The surface that this binder covered was a patch of strands, rich in aliphatic and aromatic side chains, bordered by largely polar loops. It belonged to a peptidase inhibitor family I36 protein from the Bacillus cereus group, and the 76-residue minibinder lay across it with its first and third helices. All structures and outcomes described here were computed, and none was measured.

Target sequence: MFYNKNTNDYSNLNIRNNINTFYEHINGGGARFTIFSGDSSSFAGGGWGDNISSVTVAPHTLVILFEHRNFQGDFYKLINNGDDPHLFNLPRNWNDRTSSIATSRLK

Starting binder sequence: MSYYERKAEELVKELIKLMEEGASVEEILKLIDKYAKSIPKEVIEGLRNIVEVALEEGVVDAEIFEKVFKRLKEYQ

This is the structural model for those sequences.
């Protein structure tokens, strides 16, 4: 599979390899928004981010969740070193706390 | 979104890009210096946390971490 956005028409959502999806409910449920690996949001989902309960992290991607806007406050990291997207349910103490997000590609 | 929020988001995106690409310490410090007057000191703490996690997860080596972290503390 190619590392090119133009191949998304031939693939499951998982094949885009750089899409991180942030969900309202655990297990990928509810409303969602996306951030590409390497991108960030200083106000996650336009304020929607404090409803996040689960995240599908793209392959070879680090996601950092911040408690406050503009990358401030406590943070929680999600790491996917694998070749497939991985769904994480946030721990209860991080449910509904996210206000900004940074992501980075891993080797 | 406010002027300062846009600048913080721009800096974080560019910082991460340089770290992923294996940019030199000099390139990363130039980026930080360019934005230092445009961002609140509270955002600098976030950047320090990002660089710390980058070291933990192998995105940057110790040399880059030490010099970048030191420069970020100088702006507080």
């Amino acid at each position: 599979m190619f590392y090119n956005k133009n191949t998304n028409d031939y693939s499951n959502l998982n094949i885009r390899n750089n899409i991180n999806t942030f969900y309202e409910h655990i297990n990928g449920g509810g409303a969602r928004f996306t951030i590409f690996s390497g991108d960030s949001s200083s106000f996650a989902g336009g304020g929607w981010g404090d409803n996040i309960s689960s995240v599908t992290v793209a392959p070879h991607t680090l996601v950092i969740l911040f408690e406050h806007r503009n990358f401030q406050g406590d943070f929680y990291k999600l790491i996917n070193n694998g070749d497939d997207p991985h769904l994480f349910n946030l721990p209860r103490n991080w449910n509904d706390r996210t206000s900004s997000i940074a992501t980075s590609r891993l080797k | 979104m406010s002027y300062y929020e846009r600048k913080a988001e721009e800096l974080v995106k560019e910082l991460i890009k340089l770290m992923e690409e294996g940019a030199s310490v000099e390139e990363i410090l130039k980026l930080i210096d360019k934005y230092a007057k445009s961002i609140p000191k509270e955002v600098i703490e976030g950047l320090r946390n990002i660089v710390e996690v980058a070291l933990e997860e192998g995105v940057v080596d110790a040399e880059i971490f030490e010099k970048v972290f030191k420069r970020l503390k100088e702006y507080q």

At the outset, binder helix 1 ran from target Arg69 and Asn70, past Phe71 and the Asp39 to Ser42 loop, to the strand bearing Thr103 to Arg105. Helix 3 covered target Leu62, Ile64, Phe66 and Phe75 and formed salt bridges with Lys77. Each mutant was made from the running best, initially this starting design, and every swap was in the binder.

Seemingly, the E42K mutant's predicted affinity for the target was higher than that of the running best. The swap reversed a charge on helix 3, yet lysine rested against target Gln72 just as glutamate had, so the contacts did not explain the gain. E42K was carried forward.

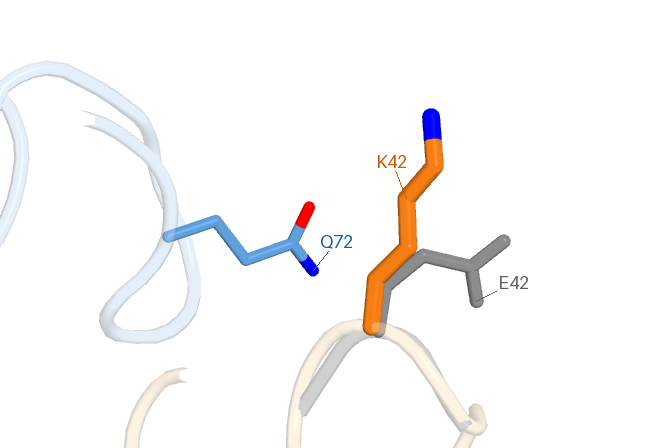
The E42K swap beside target Gln72, with the old side chain in gray, the new one in orange and the target in blue. Dashes in these pictures mark polar contacts in a single prediction; the discussion ignores those that don't recur across predictions.

V12H vs. the running best: far weaker in the prediction. Val12 on helix 1 had leaned on target Phe71, whereas histidine only grazed Ser40. Elsewhere, binder Ile16 lost target Thr103, binder Val53 lost Leu62, and binder Asn49 traded Phe75 for Phe66, while backbone hydrogen bonds appeared with target Phe71 and Gln72. A larger, more polar ring probably fitted poorly here and disturbed both helices. Valine stayed.

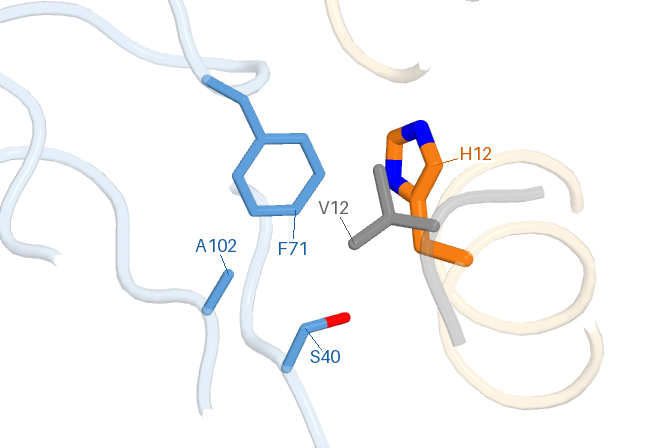
The V12H swap with target Ser40, Phe71 and Ala102.

Honestly, the V59I mutant looked like a wash in the model. Val59, in a binder loop, had only brushed target Ser104, Arg105 and Leu106. Isoleucine, larger by one carbon, settled against Leu106, but the added hydrophobic contact brought no clear benefit and the swap was not kept.

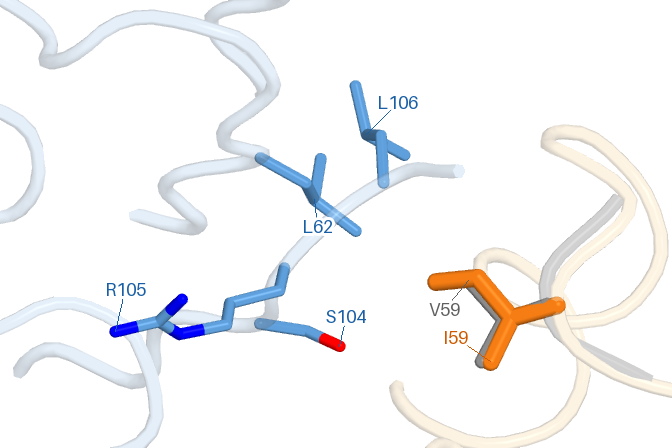
The V59I swap with target Leu62, Ser104, Arg105 and Leu106.

The E5L+V53L mutant's computed affinity appeared far lower than that of the running best. Glu5 on helix 1 had formed a salt bridge with target Arg69 and a hydrogen bond with Asn70, while Val53 on helix 3 had nestled among target Leu62, Ile64 and Phe75. The mutant could not be placed reliably on the target. Leucine cannot supply glutamate's polar interactions, and its shape may have suited the valine site poorly, but the effects were inseparable. Both swaps were dropped.

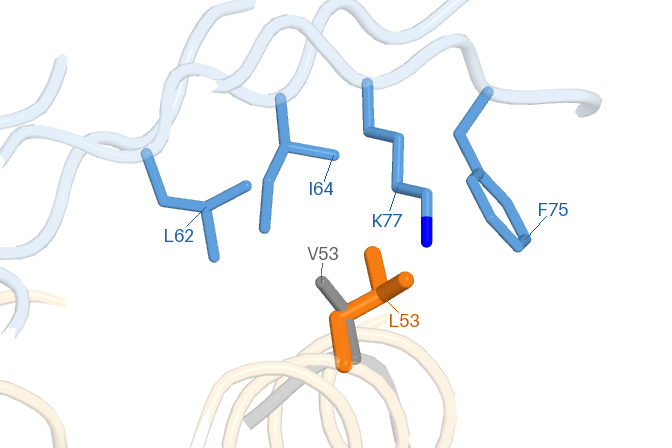
The V53L swap among target Leu62, Ile64, Phe75 and Lys77.

I16L+K42L vs. the running best: much weaker, as modelled. Ile16 on helix 1 had lain against target Thr103 and Ser104, and leucine retained only Ser104. Binder Leu42 still met target Gln72, though without lysine's charge. Moving the side-chain branch at position 16 may have loosened the fit against the strand, but either swap could have been responsible, and neither was retained.

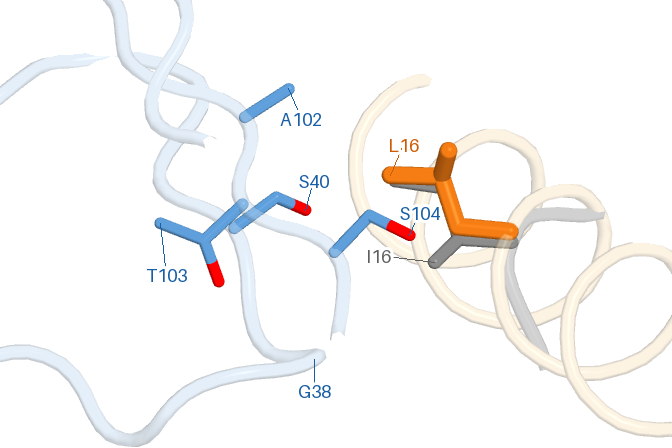
The I16L swap near target Ala102, Thr103 and Ser104.

The E9L mutant looked like an improvement in predicted binding. Glu9 on helix 1 had touched target Ser40, Ser41 and Ser42 and hydrogen-bonded to the Ser42 backbone. Leucine gave up Ser42 but reached Phe71, and binder Lys13 gained contact with target Ser40. Covering an aromatic ring with a nonpolar side chain was plausibly worth more than a hydrogen bond from a carboxylate, which is costly to remove from water. E9L joined E42K in the running best.

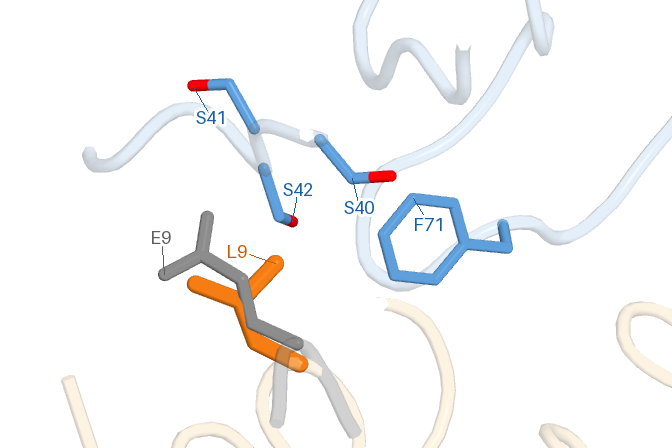
The E9L swap with target Ser40, Ser41, Ser42 and Phe71.

Seemingly, the L9I+V53M mutant's predicted affinity fell far below that of the running best. Binder Ile9 kept target Phe71 but exchanged Ser40 and Ser41 for Ser42. Binder Met53 kept target Ile64 and Phe75 but exchanged Leu62 for Lys77. Both positions remained hydrophobic, which suggested that shape mattered at one or both. The pair was discarded.

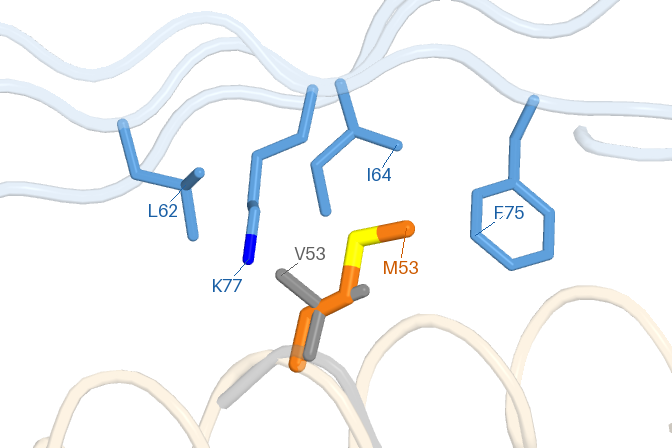
The V53M swap among target Leu62, Ile64, Phe75 and Lys77.

I16M vs. the running best: predicted to be far weaker. Methionine preserved the contacts with target Thr103 and Ser104 and added Ala102. One helical turn away, however, binder Glu20 lost its hydrogen bonds to target Ser104 and the Arg105 backbone. The longer, more flexible side chain may have gained its own contact at its neighbor's expense. Isoleucine remained.

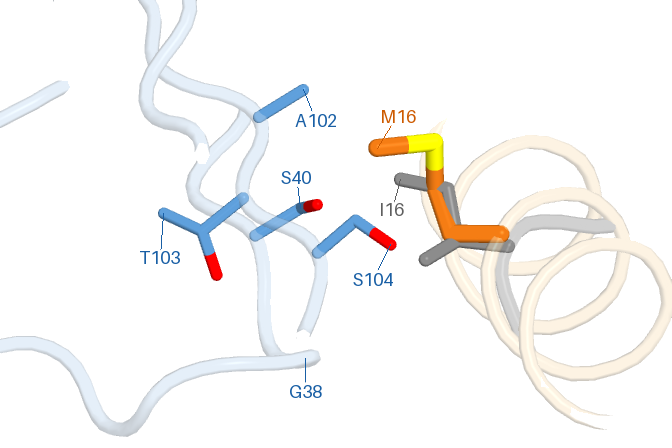
The I16M swap near target Ala102, Thr103 and Ser104.

Honestly, the E57D mutant looked like a long step backward in the model. Glu57 on helix 3 had rested on target Leu62 and Ile79 while forming a salt bridge with Lys77. With aspartate, no dependable binding arrangement emerged. The charge was unchanged, so the likely problem was reach: glutamate's extra methylene may have let it lie along nonpolar surface and still meet the lysine. The swap was rejected.

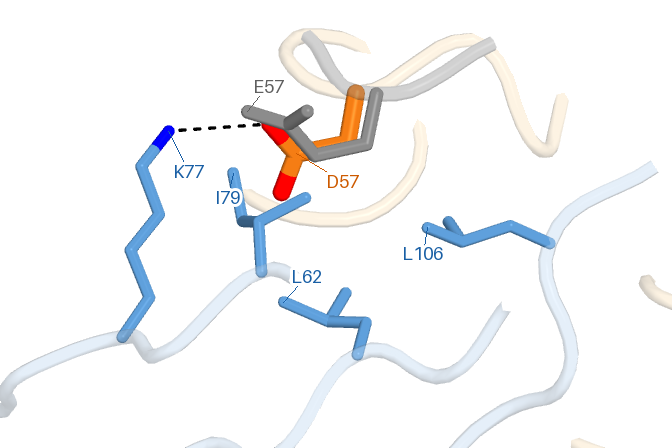
The E57D swap with target Leu62, Lys77, Ile79 and Leu106.

The M1T+I50W mutant's expected affinity seemed far lower than that of the running best. Met1, at the binder's tip, had scarcely reached target Ser42, whereas Ile50 on helix 3 had sat on target Phe66. The mutant's position on the target was uncertain. Crowding by the bulky tryptophan was the more natural suspect, although it was never tested alone. Neither swap was kept.

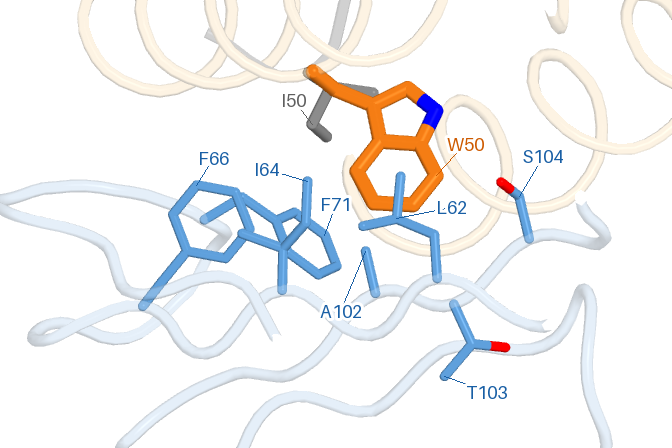
The I50W swap amid target residues including Ile64, Phe66, Phe71 and Ala102.

M1D+V43I vs. the running best: much weaker by computation. Binder Asp1 made no lasting contact where methionine had grazed target Ser42. On helix 3, Val43 had skimmed target Asn70 and Gln72, and isoleucine made fuller contact with Asn70. These small changes did not account for so large a loss, and the pair was set aside.

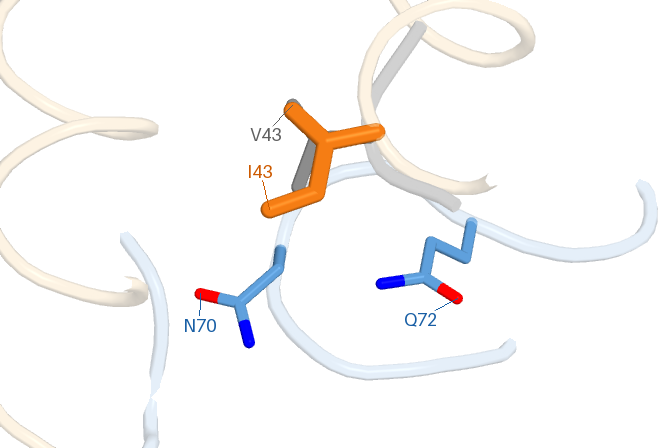
The V43I swap beside target Asn70 and Gln72.

The K13L mutant looked like a major setback for predicted binding. Lys13 on helix 1 had formed a salt bridge with target Asp39 and touched Ser40. Leucine lay against both residues but could not pair with the charge. A nonpolar group beside a carboxylate probably hindered its hydration while offering little in return, so lysine stayed.

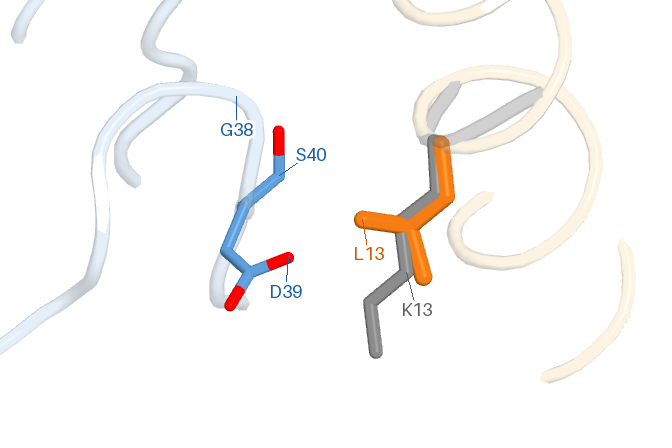
The K13L swap with target Gly38, Asp39 and Ser40.

Seemingly, V59I, tried again with Leu9 now in the binder, left predicted affinity about the same as that of the running best. Isoleucine once more turned a glancing approach to target Ser104, Arg105 and Leu106 into firmer contact with Leu106. It was not adopted.

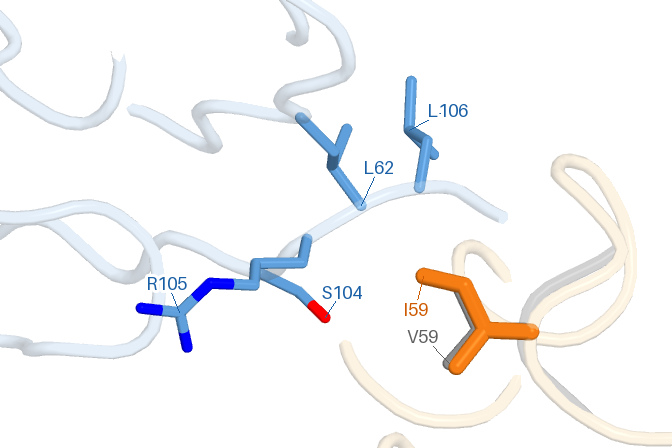
The V59I swap near target Leu62, Ser104, Arg105 and Leu106.

K42R vs. the running best: weaker in the prediction. Arginine kept both the positive charge and the contact with target Gln72, but binder Glu5 lost its hydrogen bond to target Asn70. Charge alone thus seemed insufficient at position 42, and the broader guanidinium group may have shifted how the binder met this target loop. Lysine was retained.

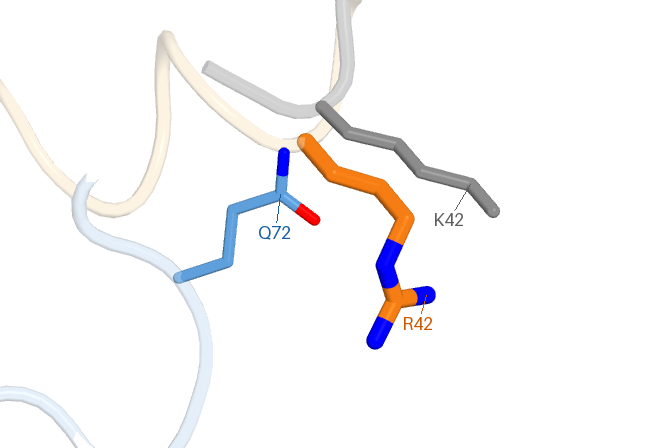
The K42R swap beside target Gln72.

The G22D+I39V mutant looked like a step forward in modelled binding. Both positions lay in binder loops, and neither had engaged the target steadily. Val39 still did not, but Asp22 formed a salt bridge with target Lys107, which also gained backbone hydrogen bonds with binder Met19 and Val59. Binder Leu9 added target Ser42. In exchange, binder Glu5 lost its hydrogen bond to Asn70, and binder Lys13 and Glu57 lost contact with Ser40 and Leu62, respectively. Securing the target's terminal lysine was a plausible source of the gain, though neither swap was tested alone. Both were carried forward.

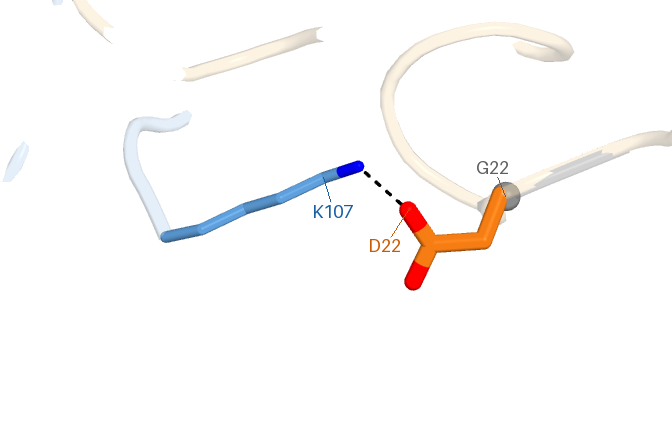
The G22D swap beside target Lys107.

On this new background, the V59I mutant's computed affinity appeared to match that of the running best. The backbone hydrogen bond to target Lys107 persisted, as might be expected of a main-chain interaction, and isoleucine added contact with target Leu106. That contact again seemed to be worth little, and valine stayed.

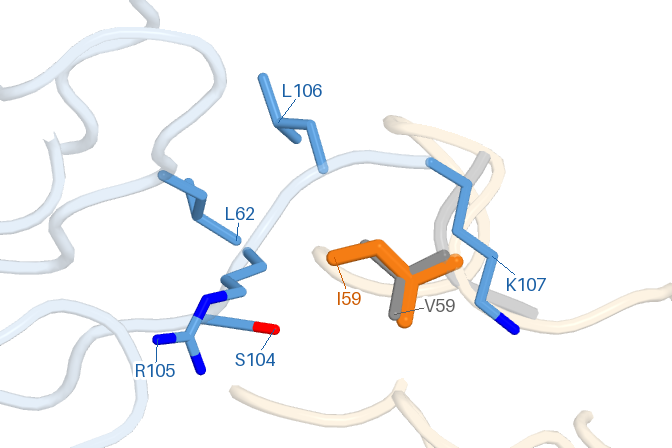
The V59I swap with target Ser104, Arg105, Leu106 and Lys107.

A8W+V12F vs. the running best: far weaker, as predicted. On helix 1, Ala8 had lightly touched target Asn70 and Phe71, and Val12 had rested on Phe71. No trustworthy placement was found for the mutant. Two large aromatic groups one turn apart probably overfilled the space between helix and target, although their separate effects were unknown. Both were discarded.

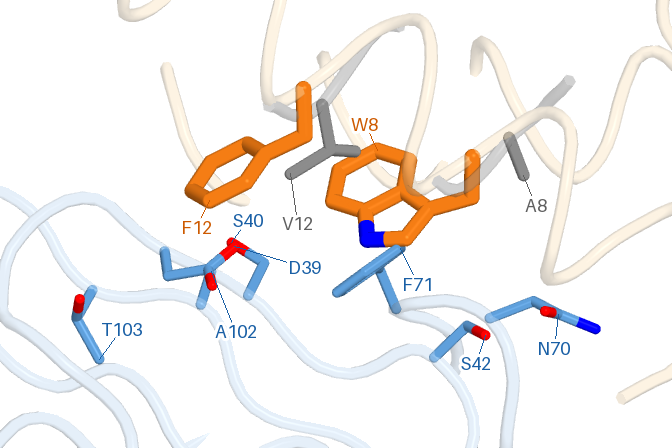
The A8W+V12F mutant laid onto the earlier design's pose, with target residues including Ser40, Asn70 and Phe71.

The best design overall was therefore E9L+G22D+I39V+E42K. It was predicted to bind far better than the starting design, and its interface was modelled with confidence.

Final binder sequence: MSYYERKALELVKELIKLMEEDASVEEILKLIDKYAKSVPKKVIEGLRNIVEVALEEGVVDAEIFEKVFKRLKEYQ

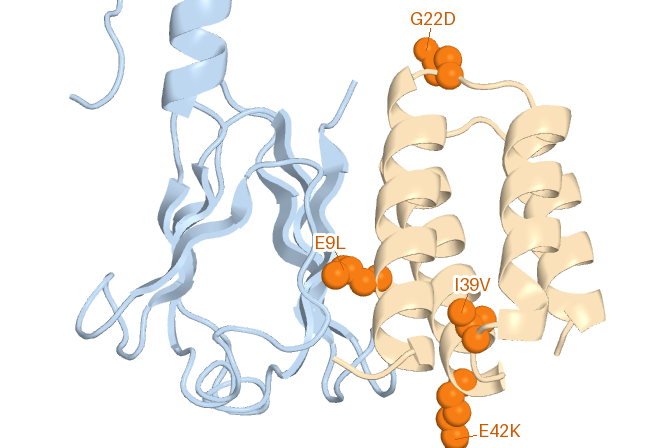
The whole final complex, with the target in pale blue, the binder in pale orange and the side chains that differ from the start as orange spheres.

Taken together, the predictions favored a center of modestly sized, closely fitted aliphatic side chains. On helix 1, Leu9 and Val12 covered target Phe71, and Ile16 lay on target Thr103 and Ser104. On helix 3, Ile50 met target Phe66, and Val53 sat among target Leu62, Ile64 and Phe75.

Around that center, they favored complementary charges with enough reach: binder Lys13 for target Asp39, binder Glu57 for target Lys77 and, on the evidence of paired swaps only, binder Glu5 for target Arg69 and binder Asp22 for target Lys107. Binder Glu20 and Glu56 supplied further polar contacts but were never varied. Lysine was preferred to glutamate or arginine at binder position 42, while position 59 accepted valine and isoleucine about equally.

The binder changes to avoid, by these predictions, were histidine at 12, methionine at 16, a nonpolar replacement at 13 and a shorter acid at 57. Mutants with large aromatics at 8, 12 or 50, or longer side chains at 53, also fared badly, though always with a second swap present. In the models, this target favored a binder that kept its compact hydrophobic fit and paired with the charges along the rim.